Designing a nanobody against a KTSC domain-containing protein from Bacillales

Target sequence, possibly one domain of the protein: MIYGTKLLETDTEIFIAALTKTPVYVWSLDSLGVYYQVNSGFIVKYTPDEVQIHPEQDSSMTKWYSRETNEFSIRF

Starting nanobody sequence: QLQLVESGGGLVQAGGSLRLSCTASGSTYEMGWFRQGPGKEREFVAVISWDGSETYYVDSVKGRFTISRDNAKNTLYLQMNSLKSEDTAVYYCAAADARDLYGGYWGKGTRVTVSS

In silico complex, binder last:
């Protein structure tokens, strides 16, 4: 694969990733726009404002991430 | 709970055409077609946005399949032309519910068999 990661920018891309159970990375941004955290998991639900992620660790609880302060990507 | 019912599957010779339909019991957001061939995992085929303005296709069907929707009828379509034996699969309708944008409602599937 030529690509490293692909940013999921549209509801359609998020929908596809959720239904294919594609692992995603969650890149968290602080108030200055600087990345401070990376998580991984699977998309469970989404709304216009948030995406719910189930962490790769099965015992971990799901968590909602704001689409305003987080970016979501897949690896090829 | 949102329910999805597919129809239009059947047996067709290679090079032929079929049109699949999927009727939803309520308003939907994103909708799409996925398929599972013999011995394979379920794969994305085509997805369409709620207003029809964006469509996405897996490379193997581009130029042959056309996804469309009629929101007045809560119905999703897949026009499948120039069918190949590798298109043989159970085709599933999938949708996000407009009320909660939940990405996980599936139909029971409709079988498409393409004979050579």
């Amino acid at each position: 694969m030529i690509y490293g990661t692909k940013l999921l920018e549209t509801d359609t891309e998020i929908f596809i990733a959720a239904l294919t159970k594609t692992p995603v990375y969650v890149w968290s941004l602080d108030s200055l726009g600087v990345y401070y955290q990376v998580n991984s998991g699977f998309i469970v639900k989404y709304t216009p404002d948030e995406v719910q992620i189930h962490p790769e660790q099965d015992s971990s609880m799901t968590k909602w991430y704001s689409r305003e302060t987080n970016e979501f990507s897949i690896r090829f | 709970q949102l329910q999805l019912v597919e129809s239009g599957g059947g047996l067709v010779q290679a090079g032929g055409s079929l049109r699949l339909s999927c009727t939803a019991s309520g308003s939907t957001y994103e909708m799409g077609w996925f398929r599972q061939g013999p011995g394979k995992e379920r794969e994305f085929v085509a997805v369409i946005s709620w207003d029809g303005s964006e469509t996405y296709y897996v490379d193997s069907v581009k130029g042959r399949f056309t996804i469309s929707r009629d929101n007045a009828k809560n119905t999703l379509y897949l026009q499948m032309n120039s069918l190949k034996s590798e298109d043989t699969a159970v085709y599933y309708c999938a949708a996000a519910d407009a009320r909660d944008l939940y990405g996980g409602y599936w139909g029971k599937g409709t079988r498409v068999t393409v004979s050579s």

The site combines a helical stretch of the target, including Asp11, Thr12, Phe15, Ile16 and Leu19, with a strand carrying Val44 to Thr47. It offers a largely hydrophobic surface with a few charged and polar groups. Residues are numbered sequentially along each chain, not by an antibody scheme. All structures and binding changes here are computed by a prediction model, not measured. Each design is made from, and compared with, the best one so far, called the baseline.

Problem: What happens on mutating the binder's glycine 32 to leucine, in the strand following its first binding loop, CDR1?

Solution: The design is expected to be a weaker binder, so glycine stays. Gly32 only grazes the target's Phe15, and with leucine the model cannot place the nanobody with confidence. A bulky, branched side chain may need more room than exists beside that ring.

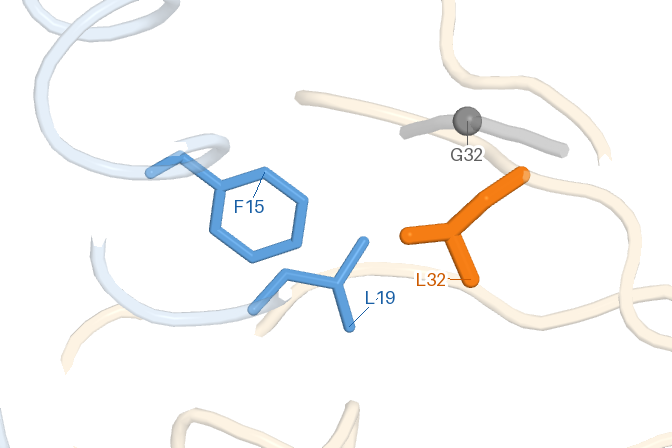
Glycine 32 to leucine near the target's Phe15 and Leu19, with the old residue in gray, the new in orange and target residues in blue. In every panel, a dashed line is a polar contact in that particular model; the text counts only contacts that most of the models share.

Problem: How does the binder fare with tyrosine 29 to arginine, in CDR1?

Solution: It is more likely to bind, by the model, and becomes the baseline. Tyr29 rests against the target's Asp11 and hydrogen-bonds to it, whereas Arg29 forms a salt bridge with it. Pairing opposite charges plausibly explains the gain. Other new contacts may contribute: the binder's Glu30 now touches and hydrogen-bonds to target Tyr46, and its Glu54 meets target Thr10.

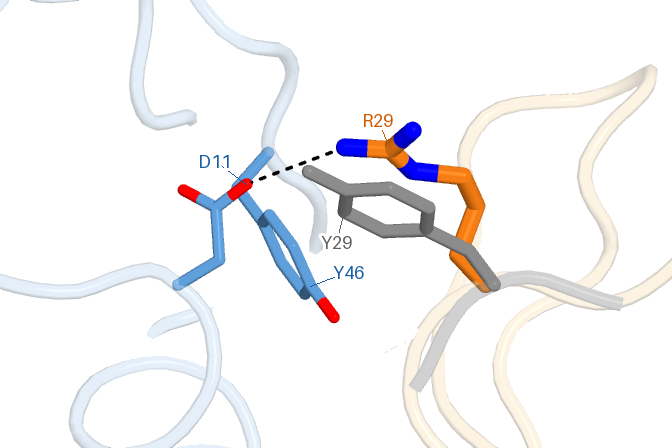
Tyrosine 29 to arginine, with the target's Asp11 and Tyr46.

Problem: What follows from valine 47 to arginine, at the start of the binder's CDR2?

Solution: A far weaker binder is expected, and valine is kept. Val47 nestles against Thr12, Phe15 and Ile16 on the target helix, while the arginine design yields no reliable complex. A long, charged side chain probably cannot be buried against this mostly nonpolar patch.

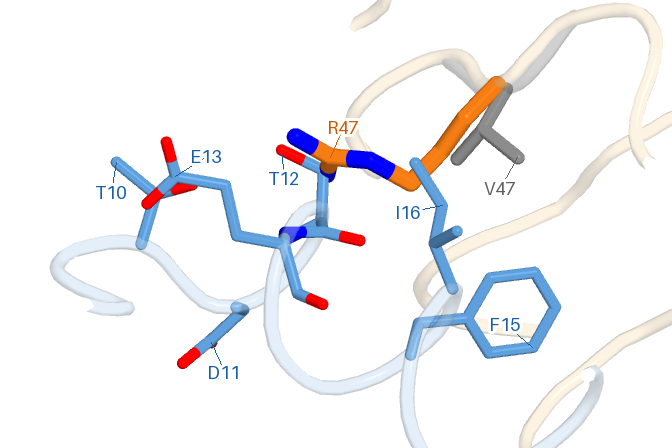
Valine 47 to arginine, overlaid on the earlier design's pose, with target residues including Thr12, Phe15 and Ile16.

Problem: In the binder's CDR3, what is the effect of leucine 101 to alanine?

Solution: The model finds binding about as likely as before, and the baseline stands. Leu101 lies against the target's Thr47; Ala101 instead makes a backbone-to-backbone hydrogen bond with target Tyr46. The lost packing and the new bond may roughly cancel.

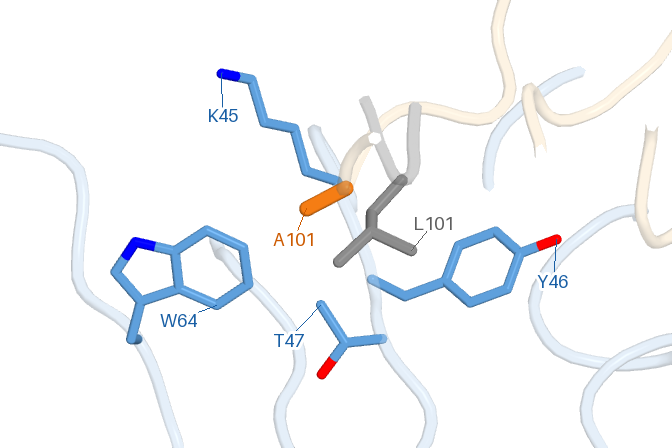
Leucine 101 to alanine, with the target's Lys45, Tyr46, Thr47 and Trp64.

Problem: What does glutamate 30 to methionine do in the binder's CDR1?

Solution: It makes binding much less likely, by the model, and is dropped. Glu30 sits close to the like charge of the target's Asp11, but it also fits against that residue, Thr12, Phe15 and Tyr46, and hydrogen-bonds to Tyr46. Methionine leaves the binding arrangement uncertain. Glutamate's fit and hydrogen bond seem to outweigh any repulsion.

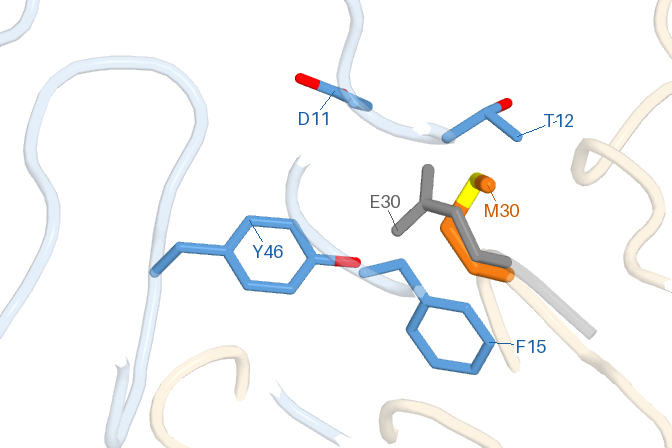
Glutamate 30 to methionine, with the target's Asp11, Thr12, Phe15 and Tyr46.

Problem: What about reversing the charge at that binder position, with glutamate 30 to arginine?

Solution: This too is expected to be a much weaker binder, so Glu30 remains. Arginine could in principle pair with the target's Asp11, yet no dependable complex emerges. It may be too long for the space glutamate fills between the target's helix and Tyr46, whatever its charge.

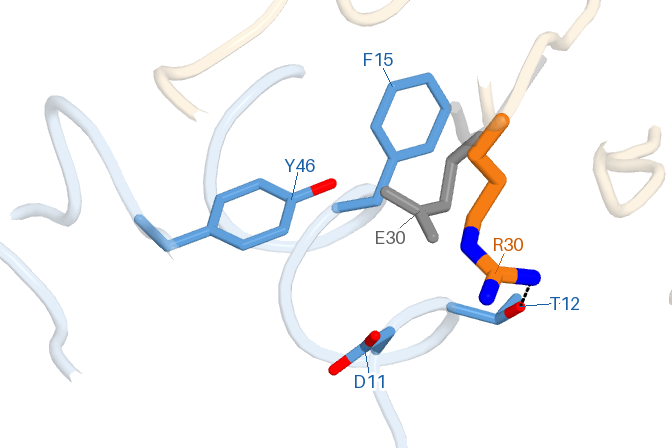
Glutamate 30 to arginine, with the target's Asp11, Thr12, Phe15 and Tyr46.

Problem: How does glycine 103 to alanine, in the binder's CDR3, affect the design?

Solution: A stronger binder is expected, and Ala103 joins Arg29 in the baseline. Gly103 only brushes the target's Phe15, Leu19 and Val44. Alanine settles against target Tyr46 and makes a main-chain hydrogen bond with Val44. The methyl group may both fill a gap and steady the loop, since alanine is less flexible than glycine. Elsewhere, the binder's Ala94, Ala96 and Leu101 gain contacts with target Leu19, Tyr46 and Lys45, respectively, while its Tyr56 loses those with target Thr10 and Glu13.

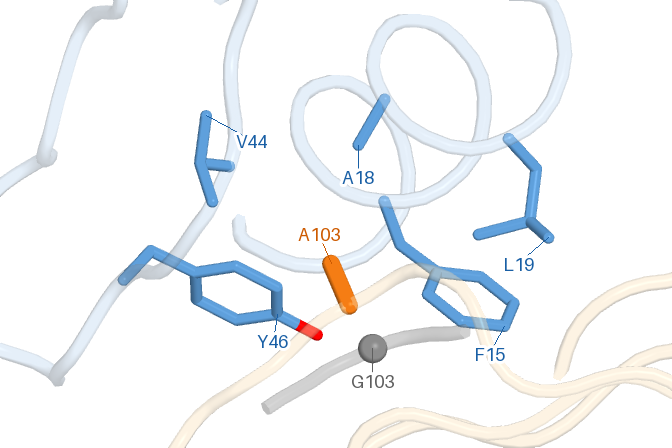
Glycine 103 to alanine, with the target's Phe15, Ala18, Leu19, Val44 and Tyr46.

Problem: With Ala103 in the binder, what does leucine 101 to alanine do now?

Solution: Predicted binding is again essentially unchanged, and leucine stays. Leu101 touches the target's Lys45, Thr47 and Trp64. Alanine keeps only Lys45 of these but adds a backbone hydrogen bond with target Tyr46, and the binder's Tyr56 regains target Glu13. The large side chain appears dispensable despite its contacts.

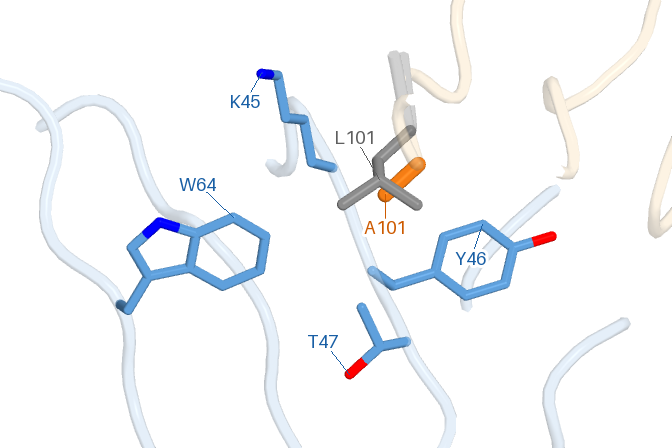
Leucine 101 to alanine, beside the target's Lys45, Tyr46, Thr47 and Trp64.

Problem: How does the binder respond to glycine 32 to glutamine, a polar residue?

Solution: It is far less likely to bind, by the model, and the mutation is discarded. The light touch of Gly32 on the target's Phe15 gives way to a complex the model cannot settle. Since glutamine and leucine differ in polarity, their bulk is the likelier shared problem.

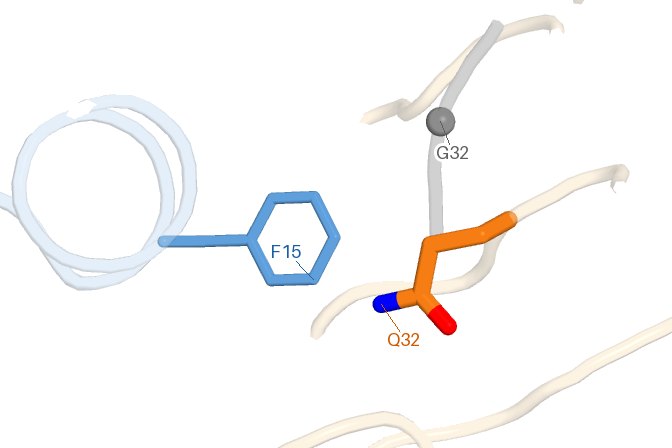
Glycine 32 to glutamine, with the target's Phe15.

Problem: What comes of glycine 32 to alanine at the same binder position?

Solution: The design is expected to be a stronger binder and is carried forward. Ala32 packs against the target's Phe15, which glycine scarcely reaches, and the binder's Phe34 gains a contact with target Ile16. There seems to be a gap just large enough for a methyl group.

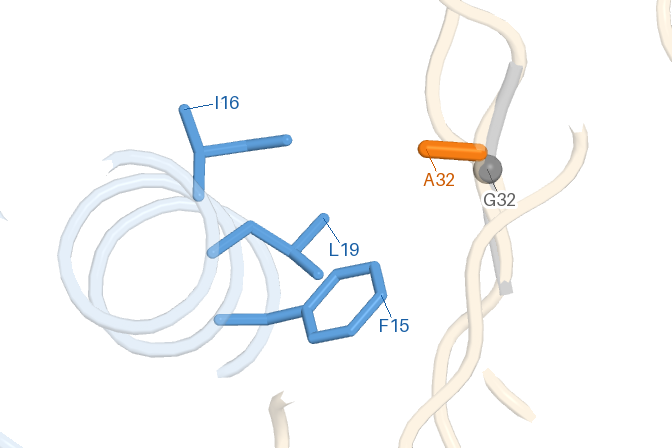
Glycine 32 to alanine, with the target's Phe15, Ile16 and Leu19.

Problem: Back in the binder's CDR3, what is the result of alanine 103 to methionine?

Solution: By the model, binding becomes much less likely, so alanine is retained. Met103 lies against the target's Lys45, giving up alanine's backbone bond with Val44 and its contact with Tyr46. The binder's Ala32 and Ala96 also part from target Phe15 and Tyr46, and its Asp100 loses a backbone hydrogen bond to target Lys45. These scattered losses suggest that the longer side chain displaces the loop.

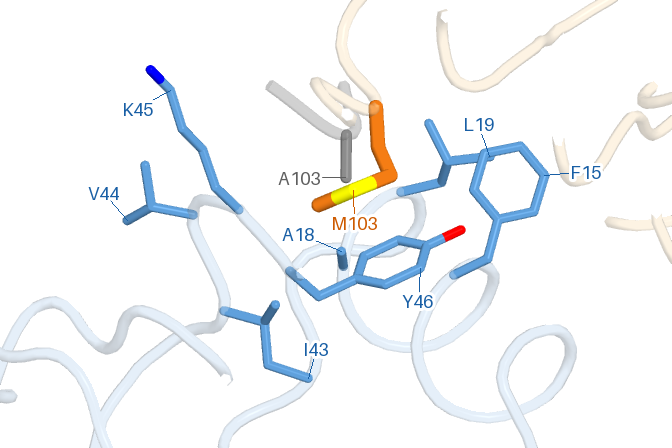
Alanine 103 to methionine, with target residues including Phe15, Val44, Lys45 and Tyr46.

Problem: Next door in the binder, what does tyrosine 102 to arginine do?

Solution: The design is expected to bind about equally well and is not adopted. Tyr102 leans on the target's Val44, whereas arginine lies against the like-charged Lys45. The binder's Asp100 loses its backbone bond to that lysine, while its Leu101 gains one with target Tyr46, which may compensate.

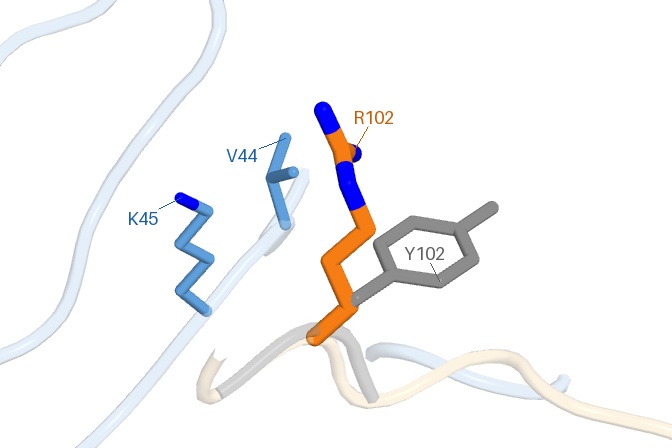
Tyrosine 102 to arginine, with the target's Val44 and Lys45.

Problem: In the binder's CDR2, what is the effect of glutamate 54 to leucine?

Solution: Binding is about as likely as before, by the model, and the baseline holds. Glu54 skims the target's Thr10 and Thr12, and leucine skims only Thr10. The position is probably too peripheral for this change of chemistry to matter.

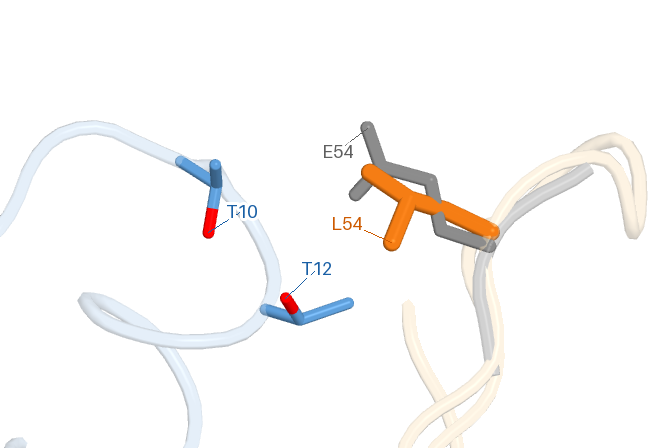
Glutamate 54 to leucine, with the target's Thr10 and Thr12.

Problem: How does the binder fare with tyrosine 102 to phenylalanine, in CDR3?

Solution: Neither a stronger nor a weaker binder is expected, and tyrosine stays. Both rings rest on the target's Val44, which suggests that the tyrosine hydroxyl adds little.

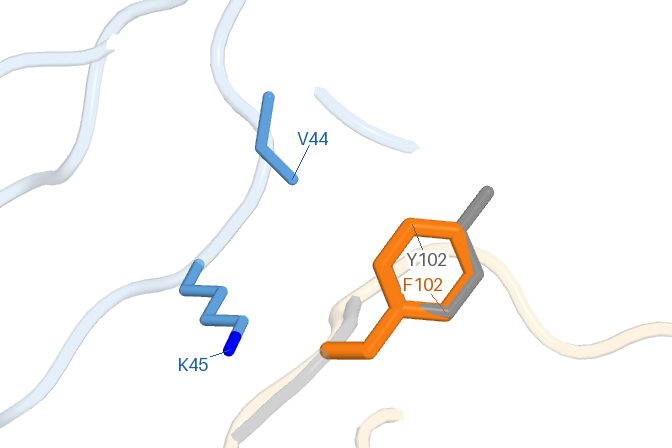
Tyrosine 102 to phenylalanine, with the target's Val44 and Lys45.

Problem: What happens with glutamate 30 to proline, in the binder's CDR1?

Solution: The model makes this design far less likely to bind, and it is set aside. Proline still touches the target's Asp11, Thr12 and Phe15 but neither reaches nor hydrogen-bonds to Tyr46. The binder's Ala94, Asp100 and Tyr102 also lose contacts with target Leu19, Lys45 and Val44, respectively. Together with methionine and arginine, this points to the value of glutamate's link to Tyr46, though proline's rigid backbone may add its own cost.

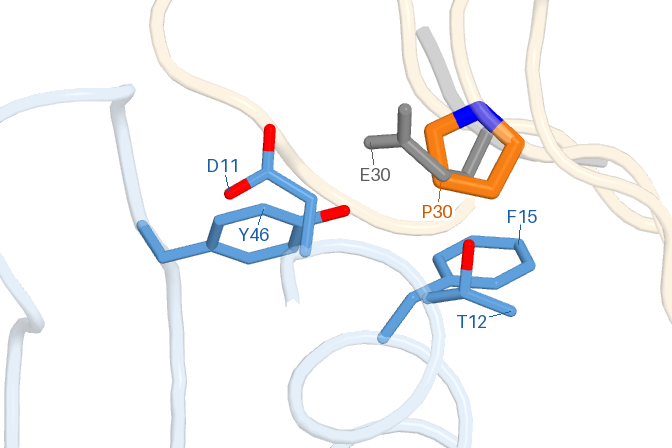
Glutamate 30 to proline, with the target's Asp11, Thr12, Phe15 and Tyr46.

Problem: What does alanine 32 to isoleucine do, in the strand after the binder's CDR1?

Solution: It is expected to give a much weaker binder, so Ala32 stays. Alanine fits against the target's Phe15, but with isoleucine the model finds no convincing placement. Like leucine and glutamine, it probably overfills the space.

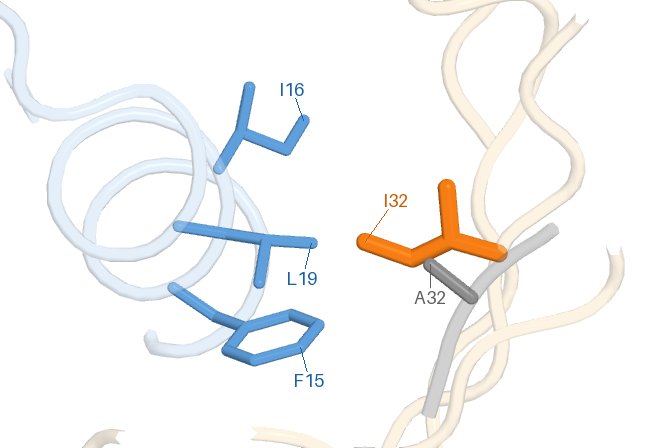
Alanine 32 to isoleucine, with the target's Phe15, Ile16 and Leu19.

The best design overall carries tyrosine 29 to arginine, glycine 32 to alanine and glycine 103 to alanine. It is expected to be a far stronger binder than the starting nanobody, and its interface is predicted with confidence.

Final sequence: QLQLVESGGGLVQAGGSLRLSCTASGSTREMAWFRQGPGKEREFVAVISWDGSETYYVDSVKGRFTISRDNAKNTLYLQMNSLKSEDTAVYYCAAADARDLYAGYWGKGTRVTVSS

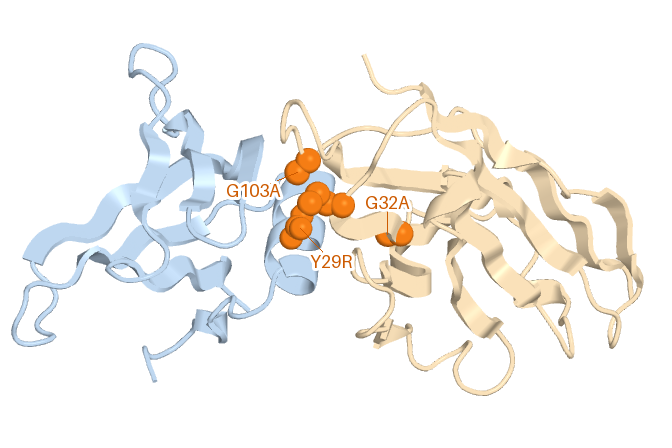
The whole final complex, with the target in pale blue, the binder in pale orange and the side chains that differ from the start as orange spheres.

The predictions favor a binder that covers the target's Phe15, Ile16 and Leu19 with a nonpolar face, supplied here by Phe34, Phe44, Val47, Ala94, Ala96 and Trp106. Of these, only Val47 is tested by mutation. In CDR1 they favor a positive Arg29 to pair with target Asp11, alongside Glu30 to hydrogen-bond with target Tyr46. At binder positions 32 and 103 they prefer alanine, small enough to fit against target Phe15 and Tyr46 while the backbone at 103 bonds to target Val44.

Binder positions 54, 101 and 102 tolerate the mutations tried. What the predictions disfavor is bulk at 32 or 103, arginine at 47, and replacing Glu30 merely because it sits near a like charge.